Interviewer: The target is an archaeal addiction module protein, and the binder is a nanobody.

Target: MNKKIRVQDVFKSDLIPPNEINIMEMWLNSRVEKLEKLSDEKLKTLGERDKYSPDSKLAREILYRRNQK

Starting nanobody: DVQLVESGGGLVQAGGSLRLSCAASGFTFSDNQMYWGRQAPGKGREWVSGISASGRFTAYASSVKGRFTISRDNAKNTLYLQMNNLKPEDTALYYCVKLRNDNYPFYLLDDRYAYWGQGTQVTVSS

The predicted pose of the binder on its target:
């Protein structure tokens, strides 16, 4: 998968003002950088923790990308 | 305990420059994204700029983009804001900001969910 993870793919909440999307993308990329350092085992555990949390969604997406061939 | 100590504020003429610093302690600085926020007299808080833990990704409020540059030195646990072409509307108390829990970005402007330092005053005369 060549597509970057986008803010709209992770957040559906009214809590994020639409005019702050650029800071949210910086936050997202910072989280991806941190989570990509985790082992597959830790990412699996985090991804199974919560269906809707941002970090759980990101962990599942990182694992998905690691397993693409 | 998280401590954020801002410095480098002052009085400057419009069009001038200032460089703000934030000394951080009480957490692993290099693992944390960091932010600058500000509050002008009689106005609400607003975010100014943010930077990822590695420093590779940055973001700016539209009002400061092209004039302000955020940076960090992870070896010195220090966050910076270079402010150029300052305008009177940039007059504010400037804060170094860390999310209490960076799993949840939604409440950056709310001190219940972020640490804000004491701030450093920037005053831009016309």
């Amino acid at each position: 998968m060549n597509k970057k993870i986008r803010v709209q793919d992770v957040f559906k909440s009214d809590l994020i003002p639409p005019n702050e999307i650029n800071i949210m993308e910086m936050w997202l990329n910072s989280r991806v950088e941190k989570l990509e350092k985790l082992s597959d085992e830790k990412l699996k555990t985090l991804g199974e923790r919560d269906k809707y949390s941002p970090d759980s969604k990101l962990a599942r997406e990182i694992l998905y990308r690691r397993n693409q061939k | 305990d998280v401590q954020l100590v801002e410095s480098g504020g002052g009085l400057v003429q419009a069009g001038g420059s200032l460089r703000l610093s934030c000394a951080a302690s009480g957490f692993t600085f290099s693992d944390n994204q960091m932010y600058w926020g500000r509050q002008a007299p009689g106005k609400g808080r607003e975010w100014v700029s943010g930077i990822s833990a590695s420093g590779r990704f940055t973001a700016y409020a539209s009002s400061v983009k092209g004039r302000f540059t955020i940076s960090r030195d992870n070896a010195k646990n220090t966050l910076y804001l270079q402010m150029n072409n300052l305008k009177p509307e940039d007059t504010a108390l400037y804060y170094c900001v860390k999310l209490r829990n960076d799993n949840y970005p939604f409440y950056l402007l709310d001190d219940r969910y972020a640490y804000w330092g004491q701030g450093t005053q920037v005053t831009v005369s016309s």

Where is the site?

Designer: It centres on the target's helical stretch from N22 to K34, flanked by the loop around F11 to I16 and by P54 and D55. Numbering is sequential along each chain, not by an antibody scheme. Every structure and binding effect here is predicted rather than measured.

Interviewer: Would G50E in the binder's CDR2 be a gain or a loss?

Designer: A large predicted loss. G50 only grazes target M26, and glutamate leaves no reliable binding pose, possibly for lack of room.

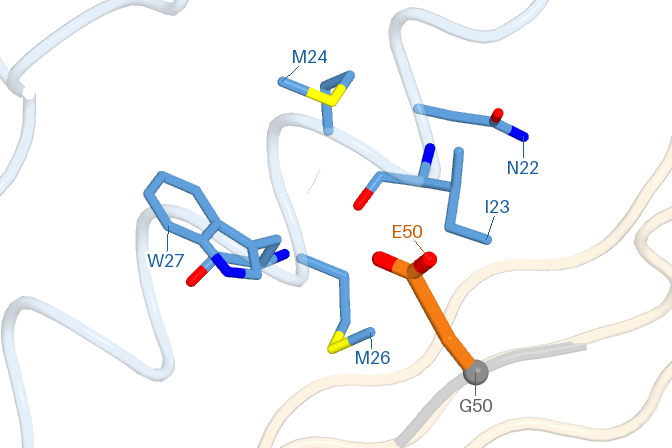
G50E overlaid on the earlier pose near target N22, I23, M24, M26 and W27, with the old residue gray, the new orange and the target blue. Dashes in these pictures mark polar contacts in a single prediction; the text counts only contacts that most of the models share.

Interviewer: Would D31Y in CDR1 change binding?

Designer: Essentially no change is predicted, so D31 stays. Either residue just brushes target K34, although binder A53 loses its backbone hydrogen bond to target S30.

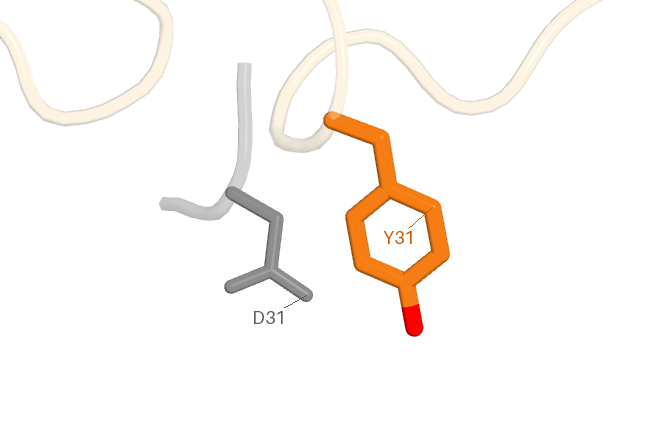
D31Y, with no target residue close enough to draw.

Interviewer: If built, would P105L in CDR3 beat the starting design?

Designer: Probably not; they are predicted to be even. Proline rests against target W27, and leucine adds I23 and M24 without evident benefit, so proline stays.

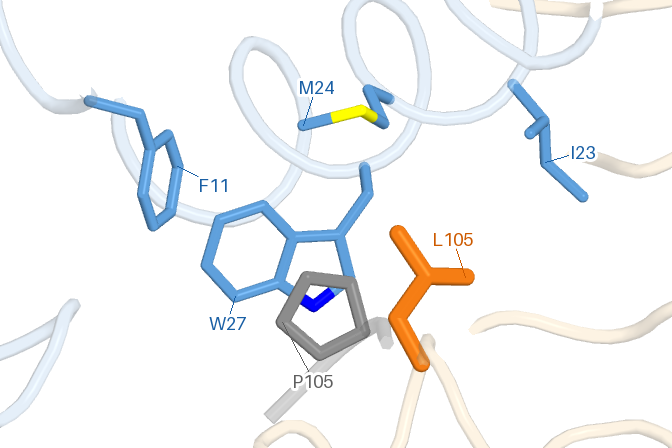
P105L beside target F11, I23, M24 and W27.

Interviewer: Does S52H in CDR2, with Y104M in CDR3, damage binding?

Designer: It does, severely, in the prediction. S52 originally meets target S30, and Y104 meets target P54. The variant has no dependable pose, and neither substitution can be blamed alone.

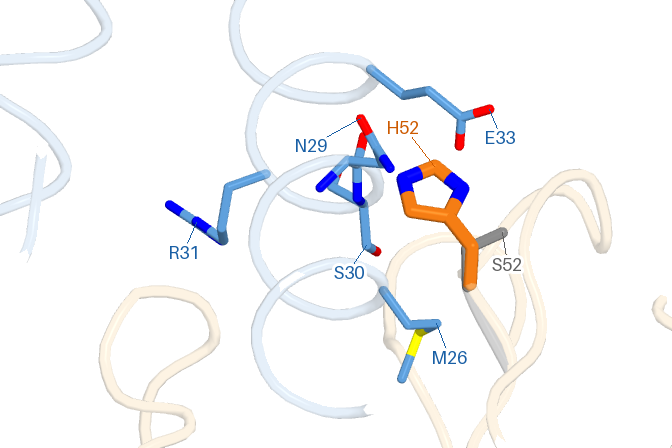
S52H overlaid on the earlier pose near target M26, N29, S30, R31 and E33.

Interviewer: What would you anticipate from G50H with F106M in CDR3?

Designer: A steep predicted decline, with no convincing pose. Histidine may crowd position 50, as glutamate might, while methionine replaces a ring lying against target F11, L15 and I16. Either could be responsible.

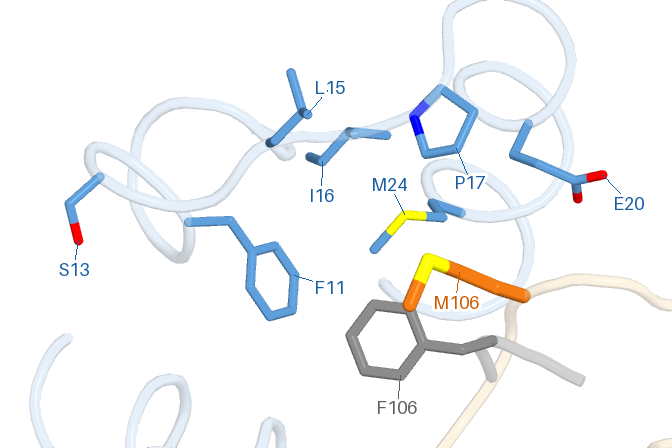
F106M near target F11, L15, I16 and M24.

Interviewer: Can Y104K be regarded as beneficial?

Designer: Yes, predicted binding improves, making this the best design so far. Tyrosine's contact with target P54 gives way to a backbone hydrogen bond to W27. Binder D31 and D102 gain backbone hydrogen bonds to target K34 and R31 respectively, and D102 forms a salt bridge with K34. These polar gains may outweigh binder F106 leaving target F11.

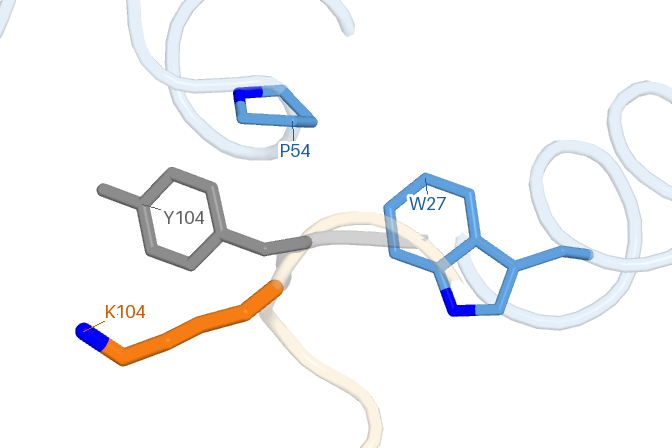
Y104K beside target W27 and P54.

Interviewer: On top of that, would A59R in CDR2 with F106L be a gain or a loss?

Designer: A heavy predicted loss. A59 fits against target N22, I23 and M26, and F106 now against I23, M24 and W27. A bulky charge or a missing ring could upset this largely hydrophobic patch, but there is no trustworthy pose to consult.

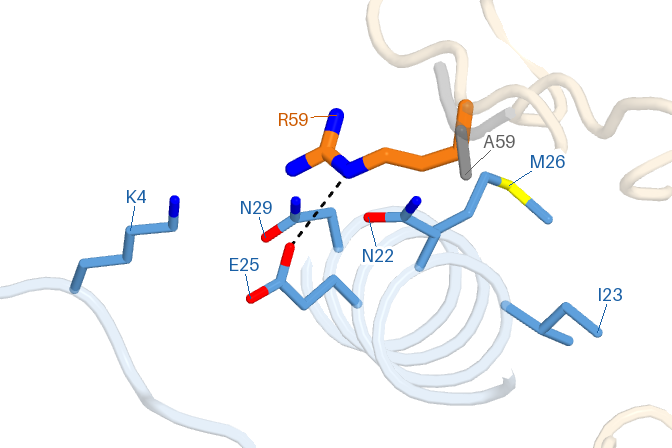
A59R near target N22, I23, E25 and M26.

Interviewer: Would Q33E in CDR1 bind any differently from the best design so far?

Designer: Yes, more strongly in the prediction, and it is carried forward. Glutamate keeps glutamine's packing against target W27 and S30, adding a hydrogen bond to S30 and a salt bridge with R31. A similarly sized, negative side chain plausibly suits that arginine. Binder R56 also gains a salt bridge with the target's own E33.

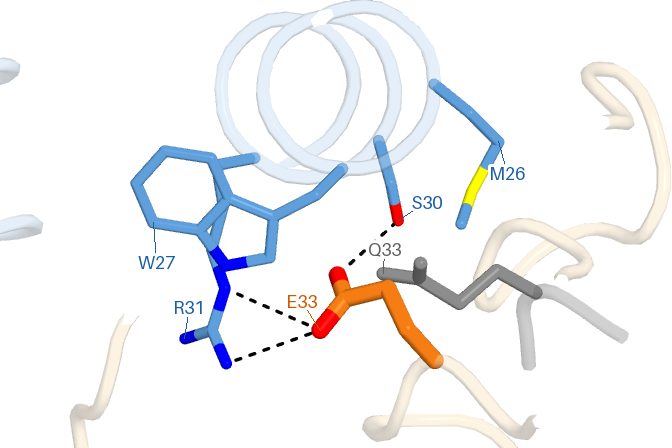
Q33E beside target M26, W27, S30 and R31.

Interviewer: Would a design adding N101G and N103R in CDR3 beat that?

Designer: Most likely, yes; predicted binding improves, and both are kept. Position 101 still only skims target R31, while 103 goes from a glancing contact with target W27 to a backbone hydrogen bond. The loop may sit better, but neither substitution earns separate credit.

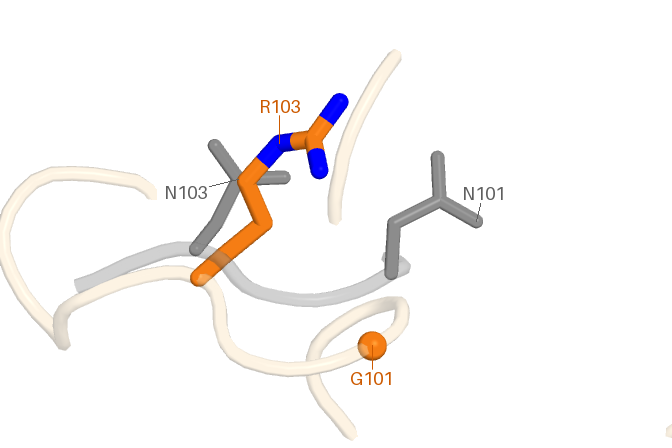
N103R and N101G, with no target residue close enough to draw.

Interviewer: Do I51V in CDR2 and A114S in CDR3 damage binding?

Designer: They don't; predicted binding is stable, and neither is adopted. Position 51 hardly reaches target M26 either way, and 114 makes no lasting contact.

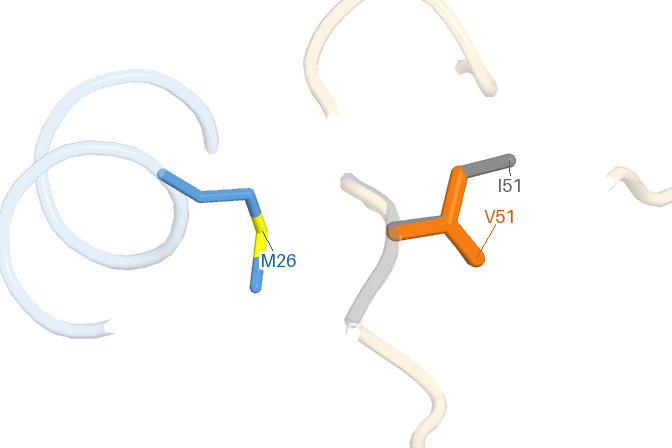
I51V beside target M26.

Interviewer: What would you expect from D102E in CDR3?

Designer: A predicted decline. Both acids lie against target P54 and D55, hydrogen bonding to D55's backbone close to its negative charge. The contacts don't explain the difference.

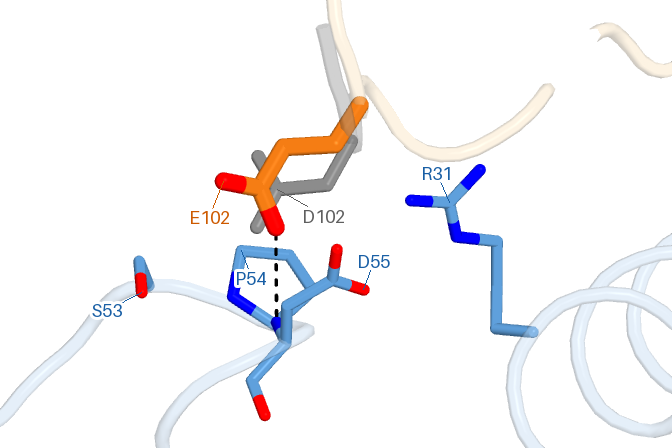
D102E beside target R31, S53, P54 and D55.

Interviewer: Is F57Y in CDR2, together with R103M, beneficial?

Designer: No, the pair is predicted to be inconsequential and isn't kept. Either ring covers target M26 and N29. Position 103 bonds to target W27 through its backbone, which methionine also supplies.

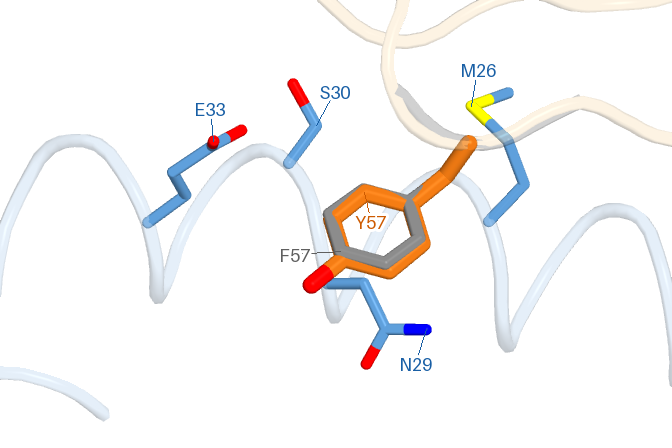
F57Y beside target M26, N29, S30 and E33.

Interviewer: Would S52T be a gain or a loss?

Designer: A large predicted loss. Threonine keeps the contact with target S30, adds M26 and hydrogen bonds to target E33. However, binder A53 loses its bond to S30, and the salt bridges from binder E33 and R56 disappear. The extra methyl may shift a closely fitted loop.

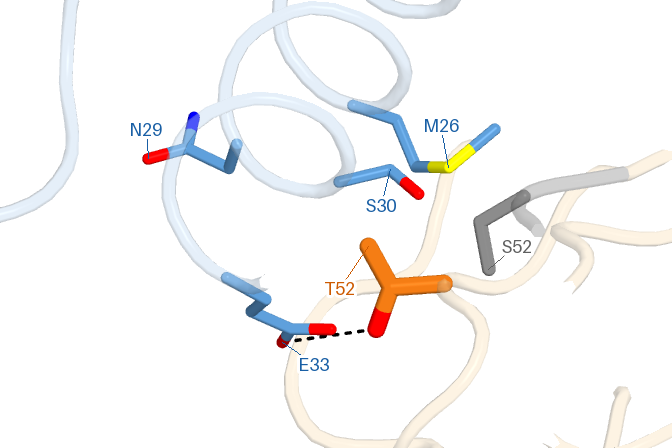
S52T beside target M26, N29, S30 and E33.

Interviewer: Would S54L in CDR2 leave binding any different?

Designer: Yes, much weaker in the prediction. Serine hydrogen bonds to target E33, whereas leucine merely leans on it. The salt bridge from binder E33 to target R31 also goes.

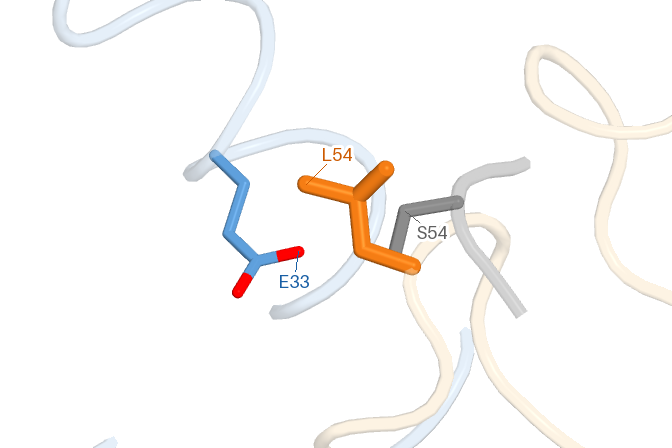
S54L beside target E33.

Interviewer: If built, would D102L beat the best design so far?

Designer: Probably not; it is predicted to fall short. Leucine touches target R31 instead of P54 and D55, and its side chain cannot replace aspartate's hydrogen bond to the D55 backbone. Given the glutamate result, both length and polarity seem to matter.

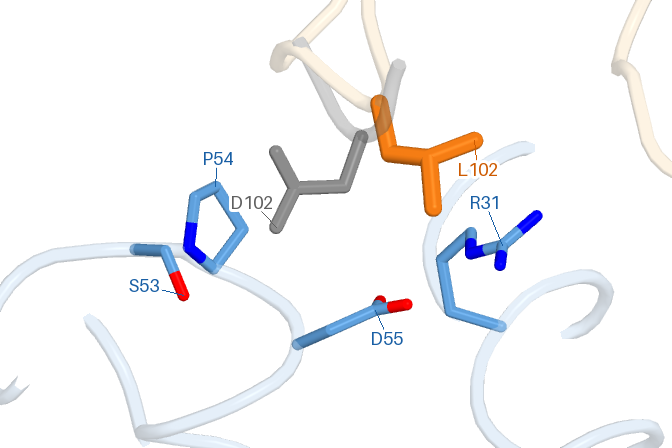
D102L beside target R31, S53, P54 and D55.

Interviewer: Does S54I damage binding?

Designer: It does; predicted binding suffers badly. Like leucine, isoleucine trades the hydrogen bond to target E33 for packing, and binder E33 loses its salt bridge. That suggests the target's carboxylate prefers a small hydroxyl to hydrophobic bulk.

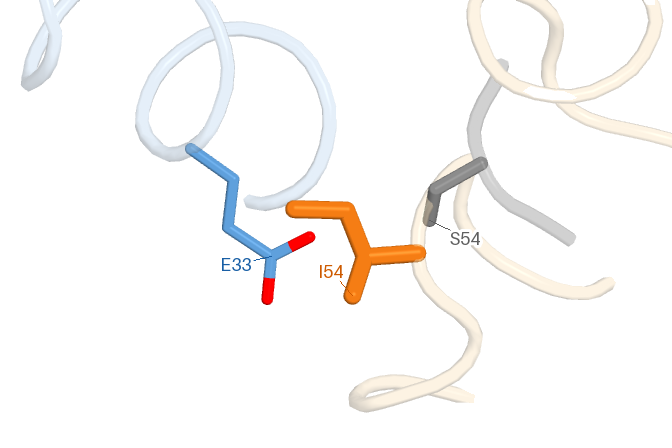
S54I beside target E33.

Interviewer: What would you anticipate from Y35W in CDR1?

Designer: A decline in predicted binding. Tryptophan retains tyrosine's contacts with target I23 and M26 and reaches W27. But binder A59, K104 and F106 lose contact with target I23, M24 and D14 respectively, so the larger ring may displace other parts of the interface.

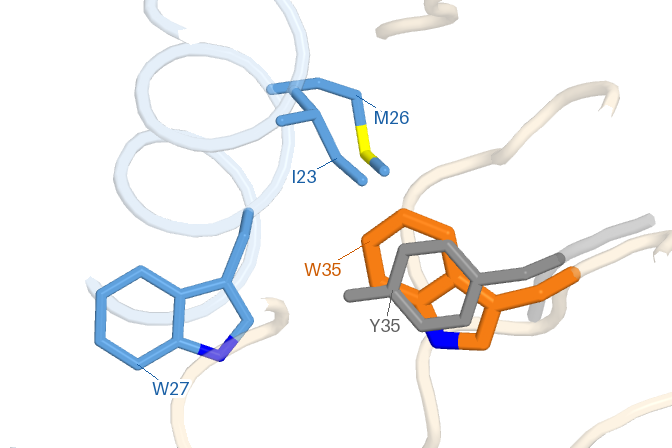
Y35W beside target I23, M26 and W27.

Interviewer: Can D31E be considered beneficial?

Designer: No, it makes essentially no predicted difference, so D31 stays. The hydrogen bond to target K34 comes from the binder's backbone, which may explain why extra length is tolerated.

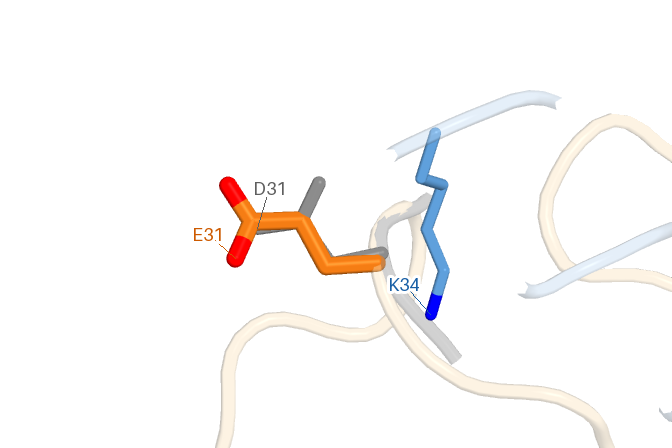
D31E beside target K34.

Interviewer: Would K104D be a gain or a loss?

Designer: A predicted loss. In the best design so far, lysine lies along target F11, M24, W27 and P54 and forms a salt bridge with D14. Aspartate keeps only M24 and W27, and binder D102 loses its bond to target D55. Shorter reach and reversed charge probably both contribute.

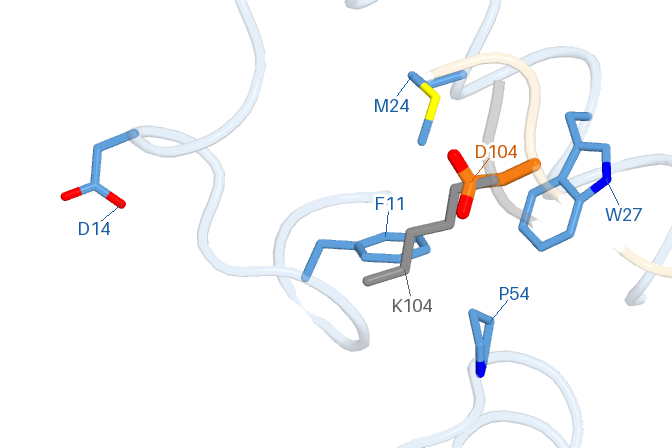
K104D beside target F11, D14, M24, W27 and P54.

Interviewer: Which design is best overall?

Designer: The one carrying Q33E, N101G, N103R and Y104K. It is predicted to bind far better than the start, with a confidently modelled interface.

Final nanobody: DVQLVESGGGLVQAGGSLRLSCAASGFTFSDNEMYWGRQAPGKGREWVSGISASGRFTAYASSVKGRFTISRDNAKNTLYLQMNNLKPEDTALYYCVKLRGDRKPFYLLDDRYAYWGQGTQVTVSS

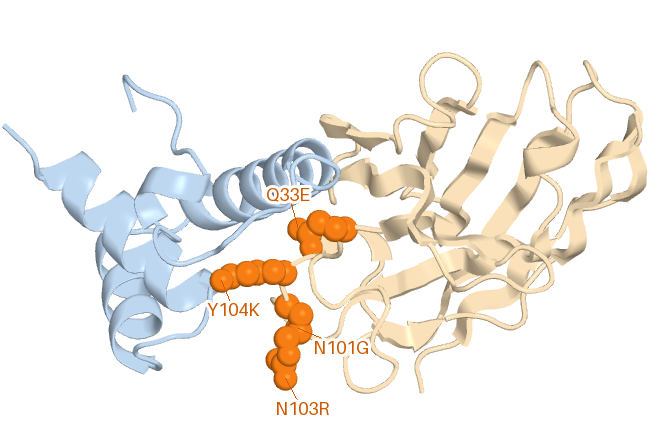
The final complex, with the target pale blue, the binder pale orange and the changed side chains as orange spheres.

Interviewer: So what does this target want from a binder?

Designer: The predictions favor a hydrophobic centre edged with matched charges. Binder Y35, W47, F57, A59, P105 and F106 together cover target I16, I23, M24, M26 and W27. Around them, the favored side chains are an acid at binder 33 for target R31, a long positive one at 104 for target D14, and arginine at 56 for target E33. Serine is preferred at binder 52 and 54, and aspartate at 102. Positions 31 and 103 bond through their backbones and appear more tolerant.

The predictions argue against enlarging binder G50 or S52, putting hydrophobic bulk at 54 or 102, and placing tryptophan at 35 or aspartate at 104. Extra contact alone is not enough, especially when it costs existing hydrogen bonds and salt bridges.